Mutating a nanobody against a DUF2283 domain-containing protein

Target, the DUF2283 domain-containing protein: MHTYRRVRLTPSKEVIVVEENEPINPPDLEMWAVYNPKGERVGLYLSDEEAAAECLDRTKKAKKFQNGVKATKAKKKK

Starting nanobody, numbered sequentially along the chain: QVQLQESGGGLEQAGDSLRLSCAASGLTGINLAIGWFRQAPGKEREFVAYIIMSGGRTYYTNSVKGRFTISRDNAKNTVYLQMNSLKPEDTAVYYCARYDLDTSSDQNDFEVYWGQGTQVTVSS

Modelled complex:
């Protein structure tokens, strides 16, 4: 299951997860990051709405890919 | 290949004005923000000003509020720092920084590009 988190981006190229109420001050930028089930960051987005939508889409695509692999293996079994 | 090019630095007297420019080229990511940092001798690099591309909101460090103005020329892909009422304390190398989303892979990743710097010297 993919997740998304509020992050601050630093001028040193760091992406740091922050708490929902944590203030983000210049020169840091506020964005939202999507993480895969392994905890790896797979995307950055300008809003929580965009990140939530992308998180859902990536979760659906992962399920569709697993189903496709299962269908291919079933054909090979003859 | 030059990605950010600063210009406009020089030697000024206190009370004078100077305008710095930062032009971007050869970058394909989505620009999130552009700003200015400065580094005085013996000090750490400090934030001066930046402009957020979405909506155009500007931010300034306290010591330059009311004296410096950051602006953008969309047609020229150029950001300016207008520095009025210069003080000797403004003496520093000024760096342009550009915050981008790198869209060259399946992941939107964060990049920061830096210019080489331009010297501003303000004598009393």
């Amino acid at each position: 299951m993919h997740t998304y988190r509020r992050v601050r981006l630093t001028p040193s190229k760091e992406v740091i997860v922050v708490e929902e109420n944590e203030p983000i001050n210049p020169p840091d930028l506020e964005m939202w990051a999507v993480y895969n089930p392994k905890g790896e960051r797979v995307g950055l987005y300008l809003s929580d709405e965009e990140a939530a939508a992308e998180c859902l889409d990536r979760t659906k695509k992962a399920k569709k890919f697993q189903n496709g692999v299962k269908a291919t293996k079933a054909k090979k079994k003859k | 290949q030059v990605q950010l090019q600063e210009s406009g630095g020089g030697l000024e007297q206190a009370g004078d004005s100077l305008r710095l420019s930062c032009a971007a080229s050869g970058l394909t990511g989505i620009n999130l923000a552009i700003g200015w940092f400065r580094q005085a001798p013996g000090k750490e690099r400090e934030f001066v000003a930046y402009i957020i591309m979405s909506g155009g909101r500007t931010y300034y460090t306290n010591s330059v509020k009311g004296r410096f103005t950051i602006s953008r020329d969309n047609a020229k892909n150029t950001v300016y720092l207008q520095m009025n009422s210069l003080k000797p304390e403004d003496t520093a190398v000024y760096y342009c920084a550009r915050y981008d989303l790198d869209t060259s892979s399946d992941q939107n990743d964060f990049e920061v590009y830096w210019g080489q710097g331009t010297q501003v010297t303000v004598s009393s």

All structures and outcomes described here are model predictions, and none comes from an experiment.

1. Mutating leucine 32 to phenylalanine and alanine 33 to isoleucine in CDR1 gives a variant that ranks far lower than the starting sequence. Originally both residues touch target Leu29, and Leu32 also reaches Met31. The variant has no reliable pose. Two larger side chains may crowd this patch, though their separate effects are unknown.

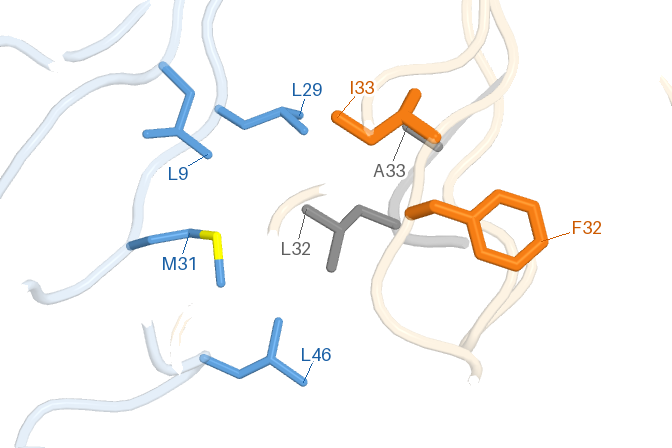
Leucine 32 to phenylalanine and alanine 33 to isoleucine near target Leu29 and Met31, with old side chains gray, new ones orange and target residues blue. The close-ups each come from a single predicted structure, whose polar contacts are dashed; the text goes by what most predictions agree on, which may be fewer bonds.

2. Tyrosine 59 to arginine in CDR2, with valine 112 to alanine in CDR3, is computed to be strongly unfavorable. Tyr59 rests on target Pro26, and Val112 on Pro11 and Lys13. The model cannot place the variant with confidence. Replacing a ring with a flexible, charged chain could cost nonpolar contact, as could trimming the valine.

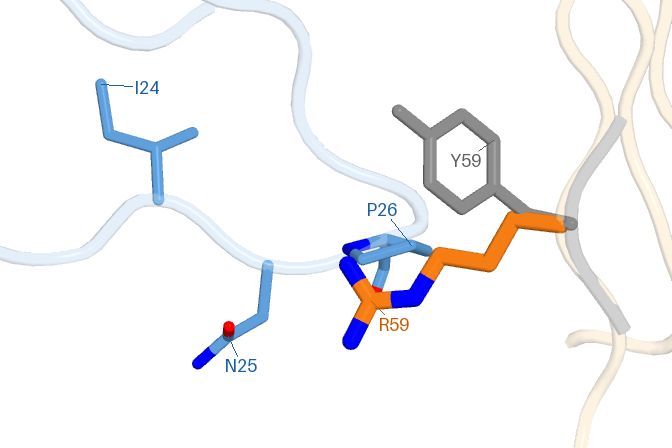
Tyrosine 59 to arginine near target Asn25 and Pro26.

3. Tyrosine 99 to alanine and valine 112 to isoleucine, both in CDR3, together score far below the parent sequence. Tyr99 lies against target Pro11 and Leu29 and hydrogen bonds to the backbone of Pro27. Alanine can do little of this, but with the pose uncertain, extra bulk at position 112 cannot be excluded as a cause.

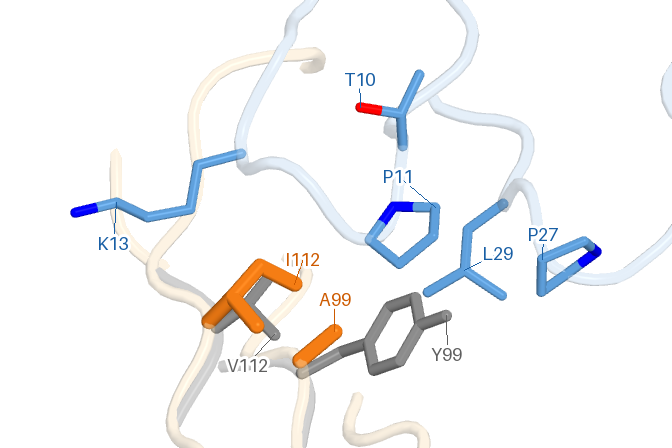
Tyrosine 99 to alanine and valine 112 to isoleucine near target Pro11, Lys13, Pro27 and Leu29.

4. Leucine 32 to valine, paired with aspartate 106 to alanine in CDR3, is predicted to diminish binding sharply. Valine may be too short to reach target Leu29 and Met31 as leucine does. Asp106 hydrogen bonds to target Arg58 through its backbone, which alanine could also do in principle. No dependable pose emerges to settle the question.

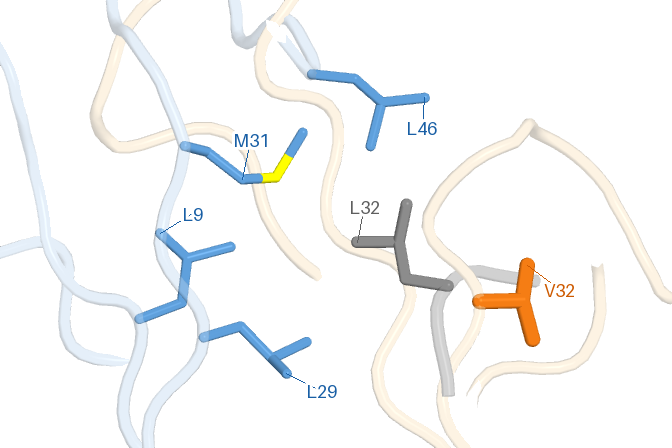
Leucine 32 to valine near target Leu29 and Met31.

5. With tyrosine 50 to phenylalanine and tyrosine 59 to phenylalanine in CDR2, the variant ranks higher and becomes the parent sequence. Phe50 stays on target Pro26 and Pro27 but gives up the contact with Leu29 and the hydrogen bond to the Asp28 backbone. Phe59 still covers Pro26. Elsewhere, binder Leu32 gains target Leu46, while binder Ala33, Asn108 and Trp114 lose touch with target Leu29, Gly43 and Pro11, respectively. Less polar rings may suit the prolines, but the contacts alone do not explain the gain.

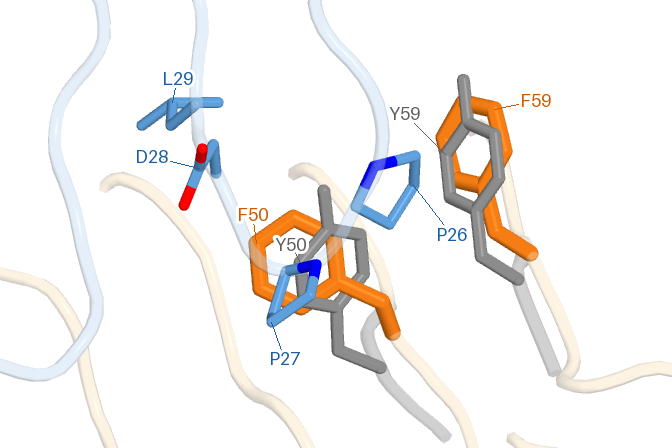
Tyrosine 50 to phenylalanine and tyrosine 59 to phenylalanine near target Pro26, Pro27, Asp28 and Leu29.

6. On its own, tyrosine 99 to phenylalanine scores far below the parent sequence. The variant has no trustworthy pose, although it retains a ring that could meet target Pro11 and Leu29. Only the hydroxyl is removed, which suggests that its hydrogen bond to the target's Pro27 backbone is an important anchor.

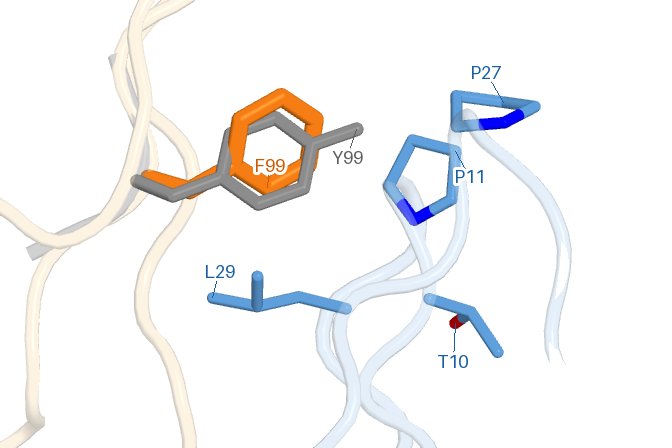
Tyrosine 99 to phenylalanine near target Pro11, Pro27 and Leu29.

7. Phenylalanine 50 to valine, combined with glutamine 107 to serine in CDR3, ranks much lower. In the parent sequence, Phe50 covers target Pro26 and Pro27, while Gln107 only grazes Val42, Gly43 and Leu44. Both replacements are shorter and may leave gaps, but the variant's placement is too uncertain to show which matters.

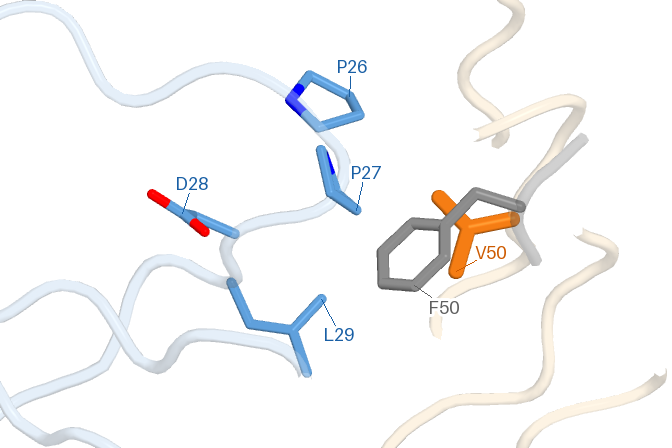
Phenylalanine 50 to valine near target Pro26 and Pro27.

8. The combination of tyrosine 99 to phenylalanine and aspartate 106 to glutamine is computed to be highly unfavorable. No convincing pose is found. Asp106 now only brushes target Val42 and Arg58, and removing the Tyr99 hydroxyl is already damaging alone, so the result says little about glutamine.

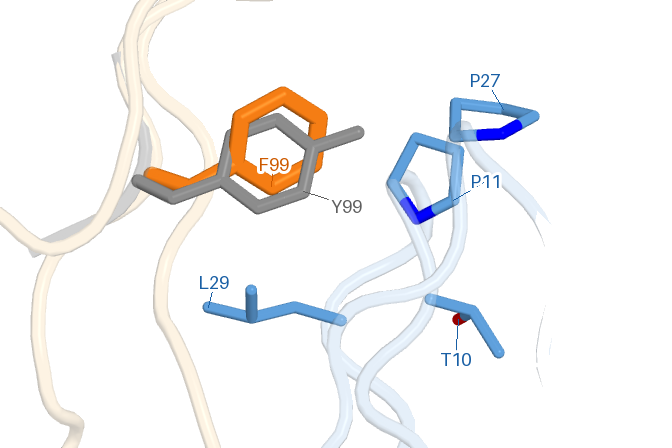
Tyrosine 99 to phenylalanine beside target Thr10, Pro11, Pro27 and Leu29.

9. Changing tyrosine 99 to aspartate is predicted to diminish binding greatly. The model again finds no reliable placement. Aspartate lacks the ring that meets target Pro11 and Leu29, and its short, charged side chain is probably a poor substitute for the hydroxyl that reaches the Pro27 backbone.

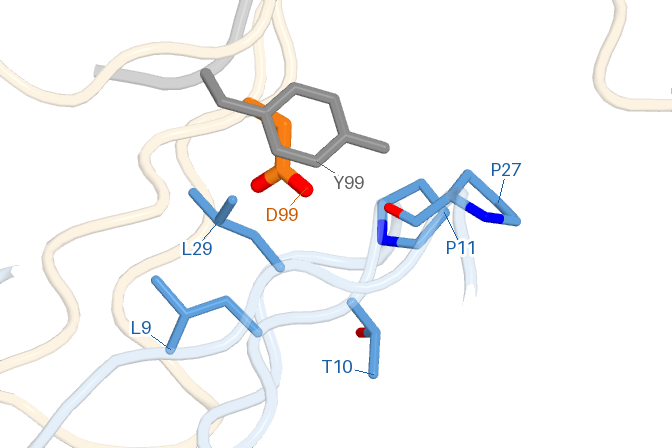
Tyrosine 99 to aspartate near target Pro11, Pro27 and Leu29.

10. Asparagine 108 to serine in CDR3 is predicted to boost binding, and the mutation is carried forward. Asn108 only skims target Arg41, Gly43, Leu44 and Tyr45, whereas Ser108 makes a backbone hydrogen bond to Arg41 and sits against Val42. Binder Gln107 gains a hydrogen bond to the target's Leu44 backbone, and binder Phe110 adds contacts with target Glu14 and Leu44. The smaller side chain plausibly lets the loop settle closer to this strand.

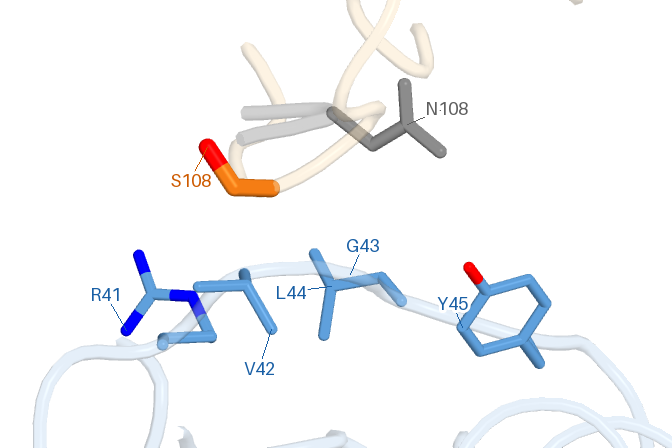
Asparagine 108 to serine near target Arg41, Val42, Gly43 and Leu44.

11. Aspartate 106 to asparagine ranks about level with the parent sequence, which is retained. Asp106 makes only glancing contact with target Val42, Gly43 and Arg58, and Asn106 is similarly loose against Val42 and Arg58. The negative charge appears to contribute little, despite the nearby arginine.

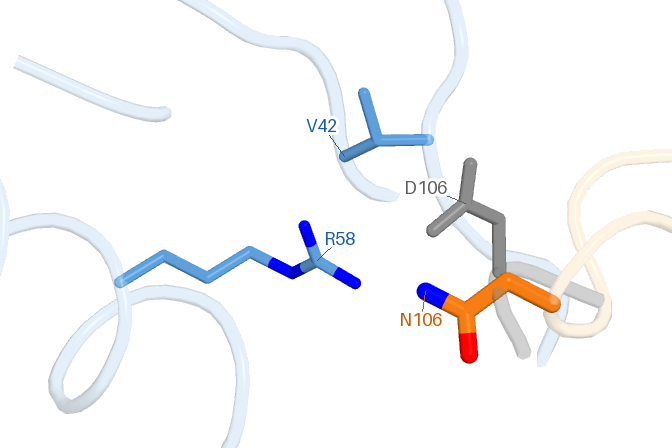
Aspartate 106 to asparagine near target Val42 and Arg58.

12. The variant with phenylalanine 50 to isoleucine and glutamine 107 to arginine scores above the parent sequence and replaces it. Phe50 by now touches target Pro26, Pro27 and Leu29; Ile50 keeps only Pro27, and binder Ile52 also loses Leu29. Arg107 preserves the backbone-to-backbone hydrogen bond with target Leu44, drops glutamine's additional bond to that backbone, and lies against Tyr45. Arginine's long chain and flat, charged tip suit an aromatic neighbor and may account for the gain, but neither mutation is tested alone.

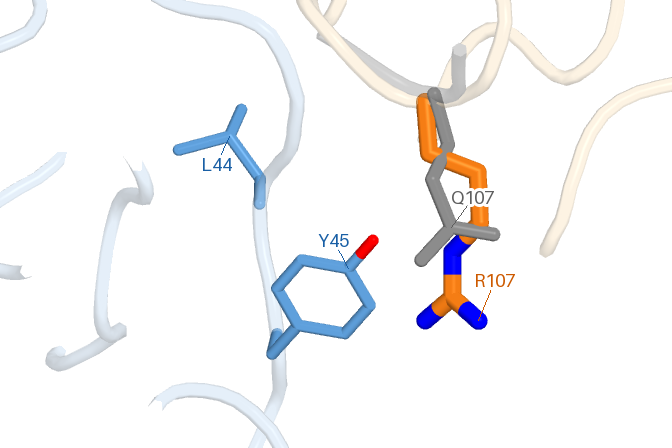
Glutamine 107 to arginine near target Leu44 and Tyr45.

13. Tyrosine 99 to arginine ranks far lower. The nanobody shifts its pose, and Arg99 meets target Tyr45 and Leu46 and forms a salt bridge with Glu50, in place of tyrosine's contacts with Pro11, Pro27 and Leu29. Binder Glu111 also stops packing against target Lys13. The new salt bridge apparently cannot make up for losing the tyrosine anchor.

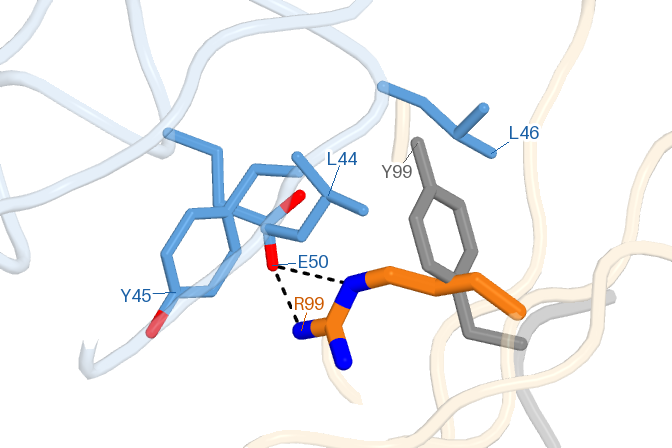
Tyrosine 99 to arginine near target Tyr45, Leu46 and Glu50, with the earlier binder laid onto the new pose.

14. Introducing aspartate 106 to tyrosine and aspartate 109 to tryptophan in CDR3 is computed to be very unfavorable. Asp106 is peripheral, but Asp109 forms a salt bridge with target Arg41 that tryptophan cannot make. Losing that pairing is a plausible cause, as is crowding by the large rings; the modelled pose is too doubtful to decide.

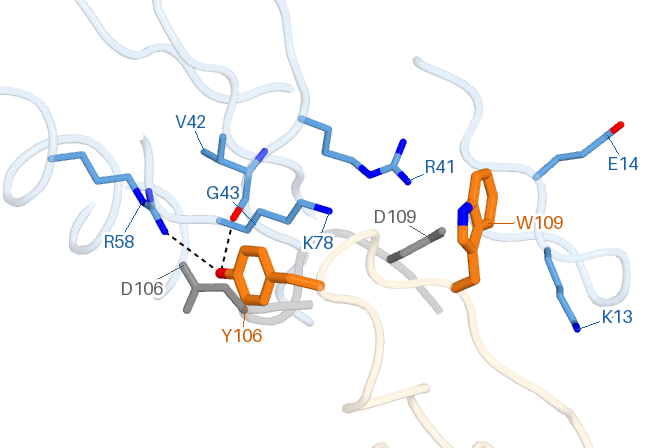
Aspartate 106 to tyrosine and aspartate 109 to tryptophan near target Arg41, Val42 and Arg58.

15. Serine 108 to aspartate scores far below the parent sequence. Asp108 keeps serine's backbone hydrogen bond to target Arg41 and its contact with Val42. However, binder Asp109 loses its salt bridge with Arg41, and binder Phe110 loses target Leu44. A larger, negative side chain next to Asp109 may disturb the loop, so a mutation can keep its own contacts while costing its neighbors theirs.

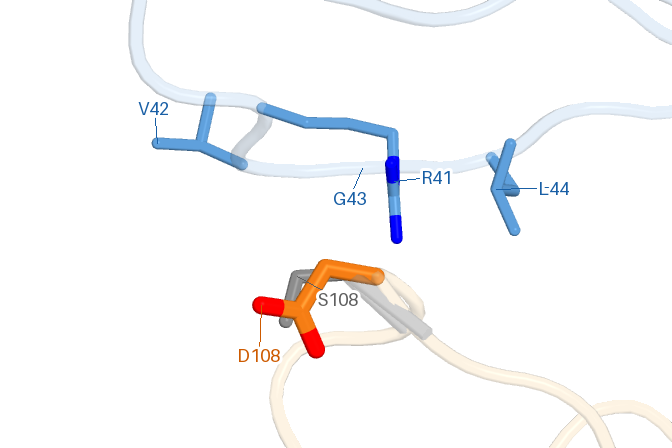
Serine 108 to aspartate near target Arg41, Val42 and Leu44.

16. Together, serine 108 to glutamine and phenylalanine 110 to lysine in CDR3 are predicted to diminish binding severely. The variant has no credible pose. Phe110 nestles among target Leu9, Lys13, Glu14, Val15 and Leu44, a largely nonpolar site that probably suits lysine poorly. Glutamine may also be too large for serine's place against target Arg41 and Val42.

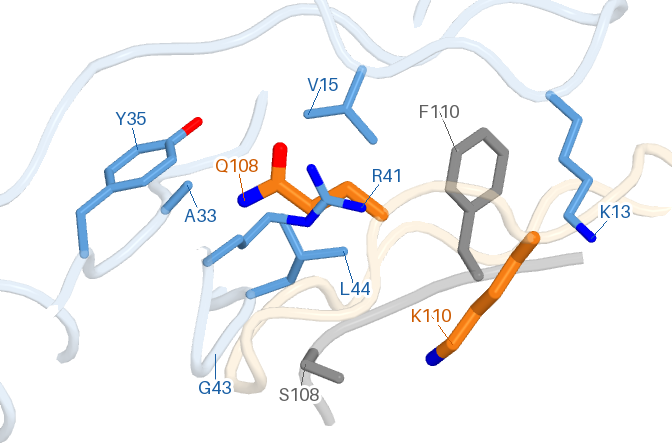
Serine 108 to glutamine and phenylalanine 110 to lysine near target Lys13, Val15, Arg41 and Leu44.

The best design is variant 12, which ranks far higher than the starting nanobody and has a confidently predicted interface. It carries tyrosine 50 to isoleucine, tyrosine 59 to phenylalanine, glutamine 107 to arginine and asparagine 108 to serine.

Final sequence: QVQLQESGGGLEQAGDSLRLSCAASGLTGINLAIGWFRQAPGKEREFVAIIIMSGGRTFYTNSVKGRFTISRDNAKNTVYLQMNSLKPEDTAVYYCARYDLDTSSDRSDFEVYWGQGTQVTVSS

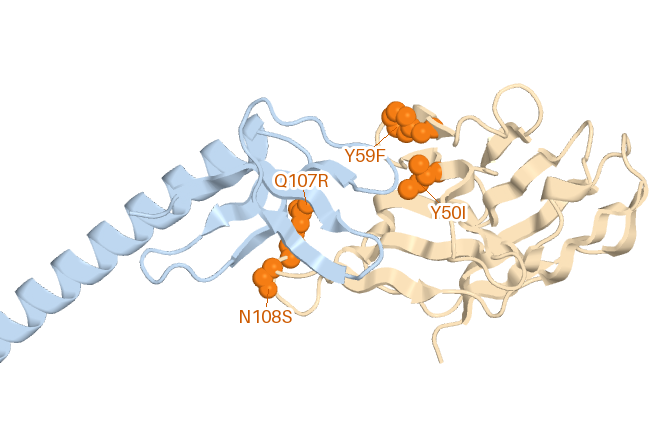
The final complex, with the target pale blue, the binder pale orange and side chains that differ from the start shown as orange spheres.

Against this target, the predictions favor nonpolar side chains over its prolines. Binder Phe37, Phe47, Ile50 and Phe59 cover target Pro26 and Pro27, while binder Phe37, Val112 and Trp114 meet target Pro11. The clearest requirement is tyrosine at binder position 99, offering both a ring and a hydrogen bond to the target's Pro27 backbone. Phenylalanine, aspartate and arginine there each rank far lower.

Along target Arg41 to Tyr45, the predictions favor a closely fitting CDR3: arginine at 107 beside target Tyr45, a small, neutral serine at 108, aspartate at 109 paired with target Arg41, and phenylalanine at 110 against target Leu9, Val15 and Leu44. Binder Glu111 supplies a salt bridge to target Lys13, and position 106 accepts aspartate or asparagine.

The predictions argue most directly against replacing binder Tyr99 or putting aspartate at 108. They also caution against resizing binder residues 32, 33 and 112, removing the charge at 109, or adding one at 59 or 110, although that evidence comes only from paired mutations.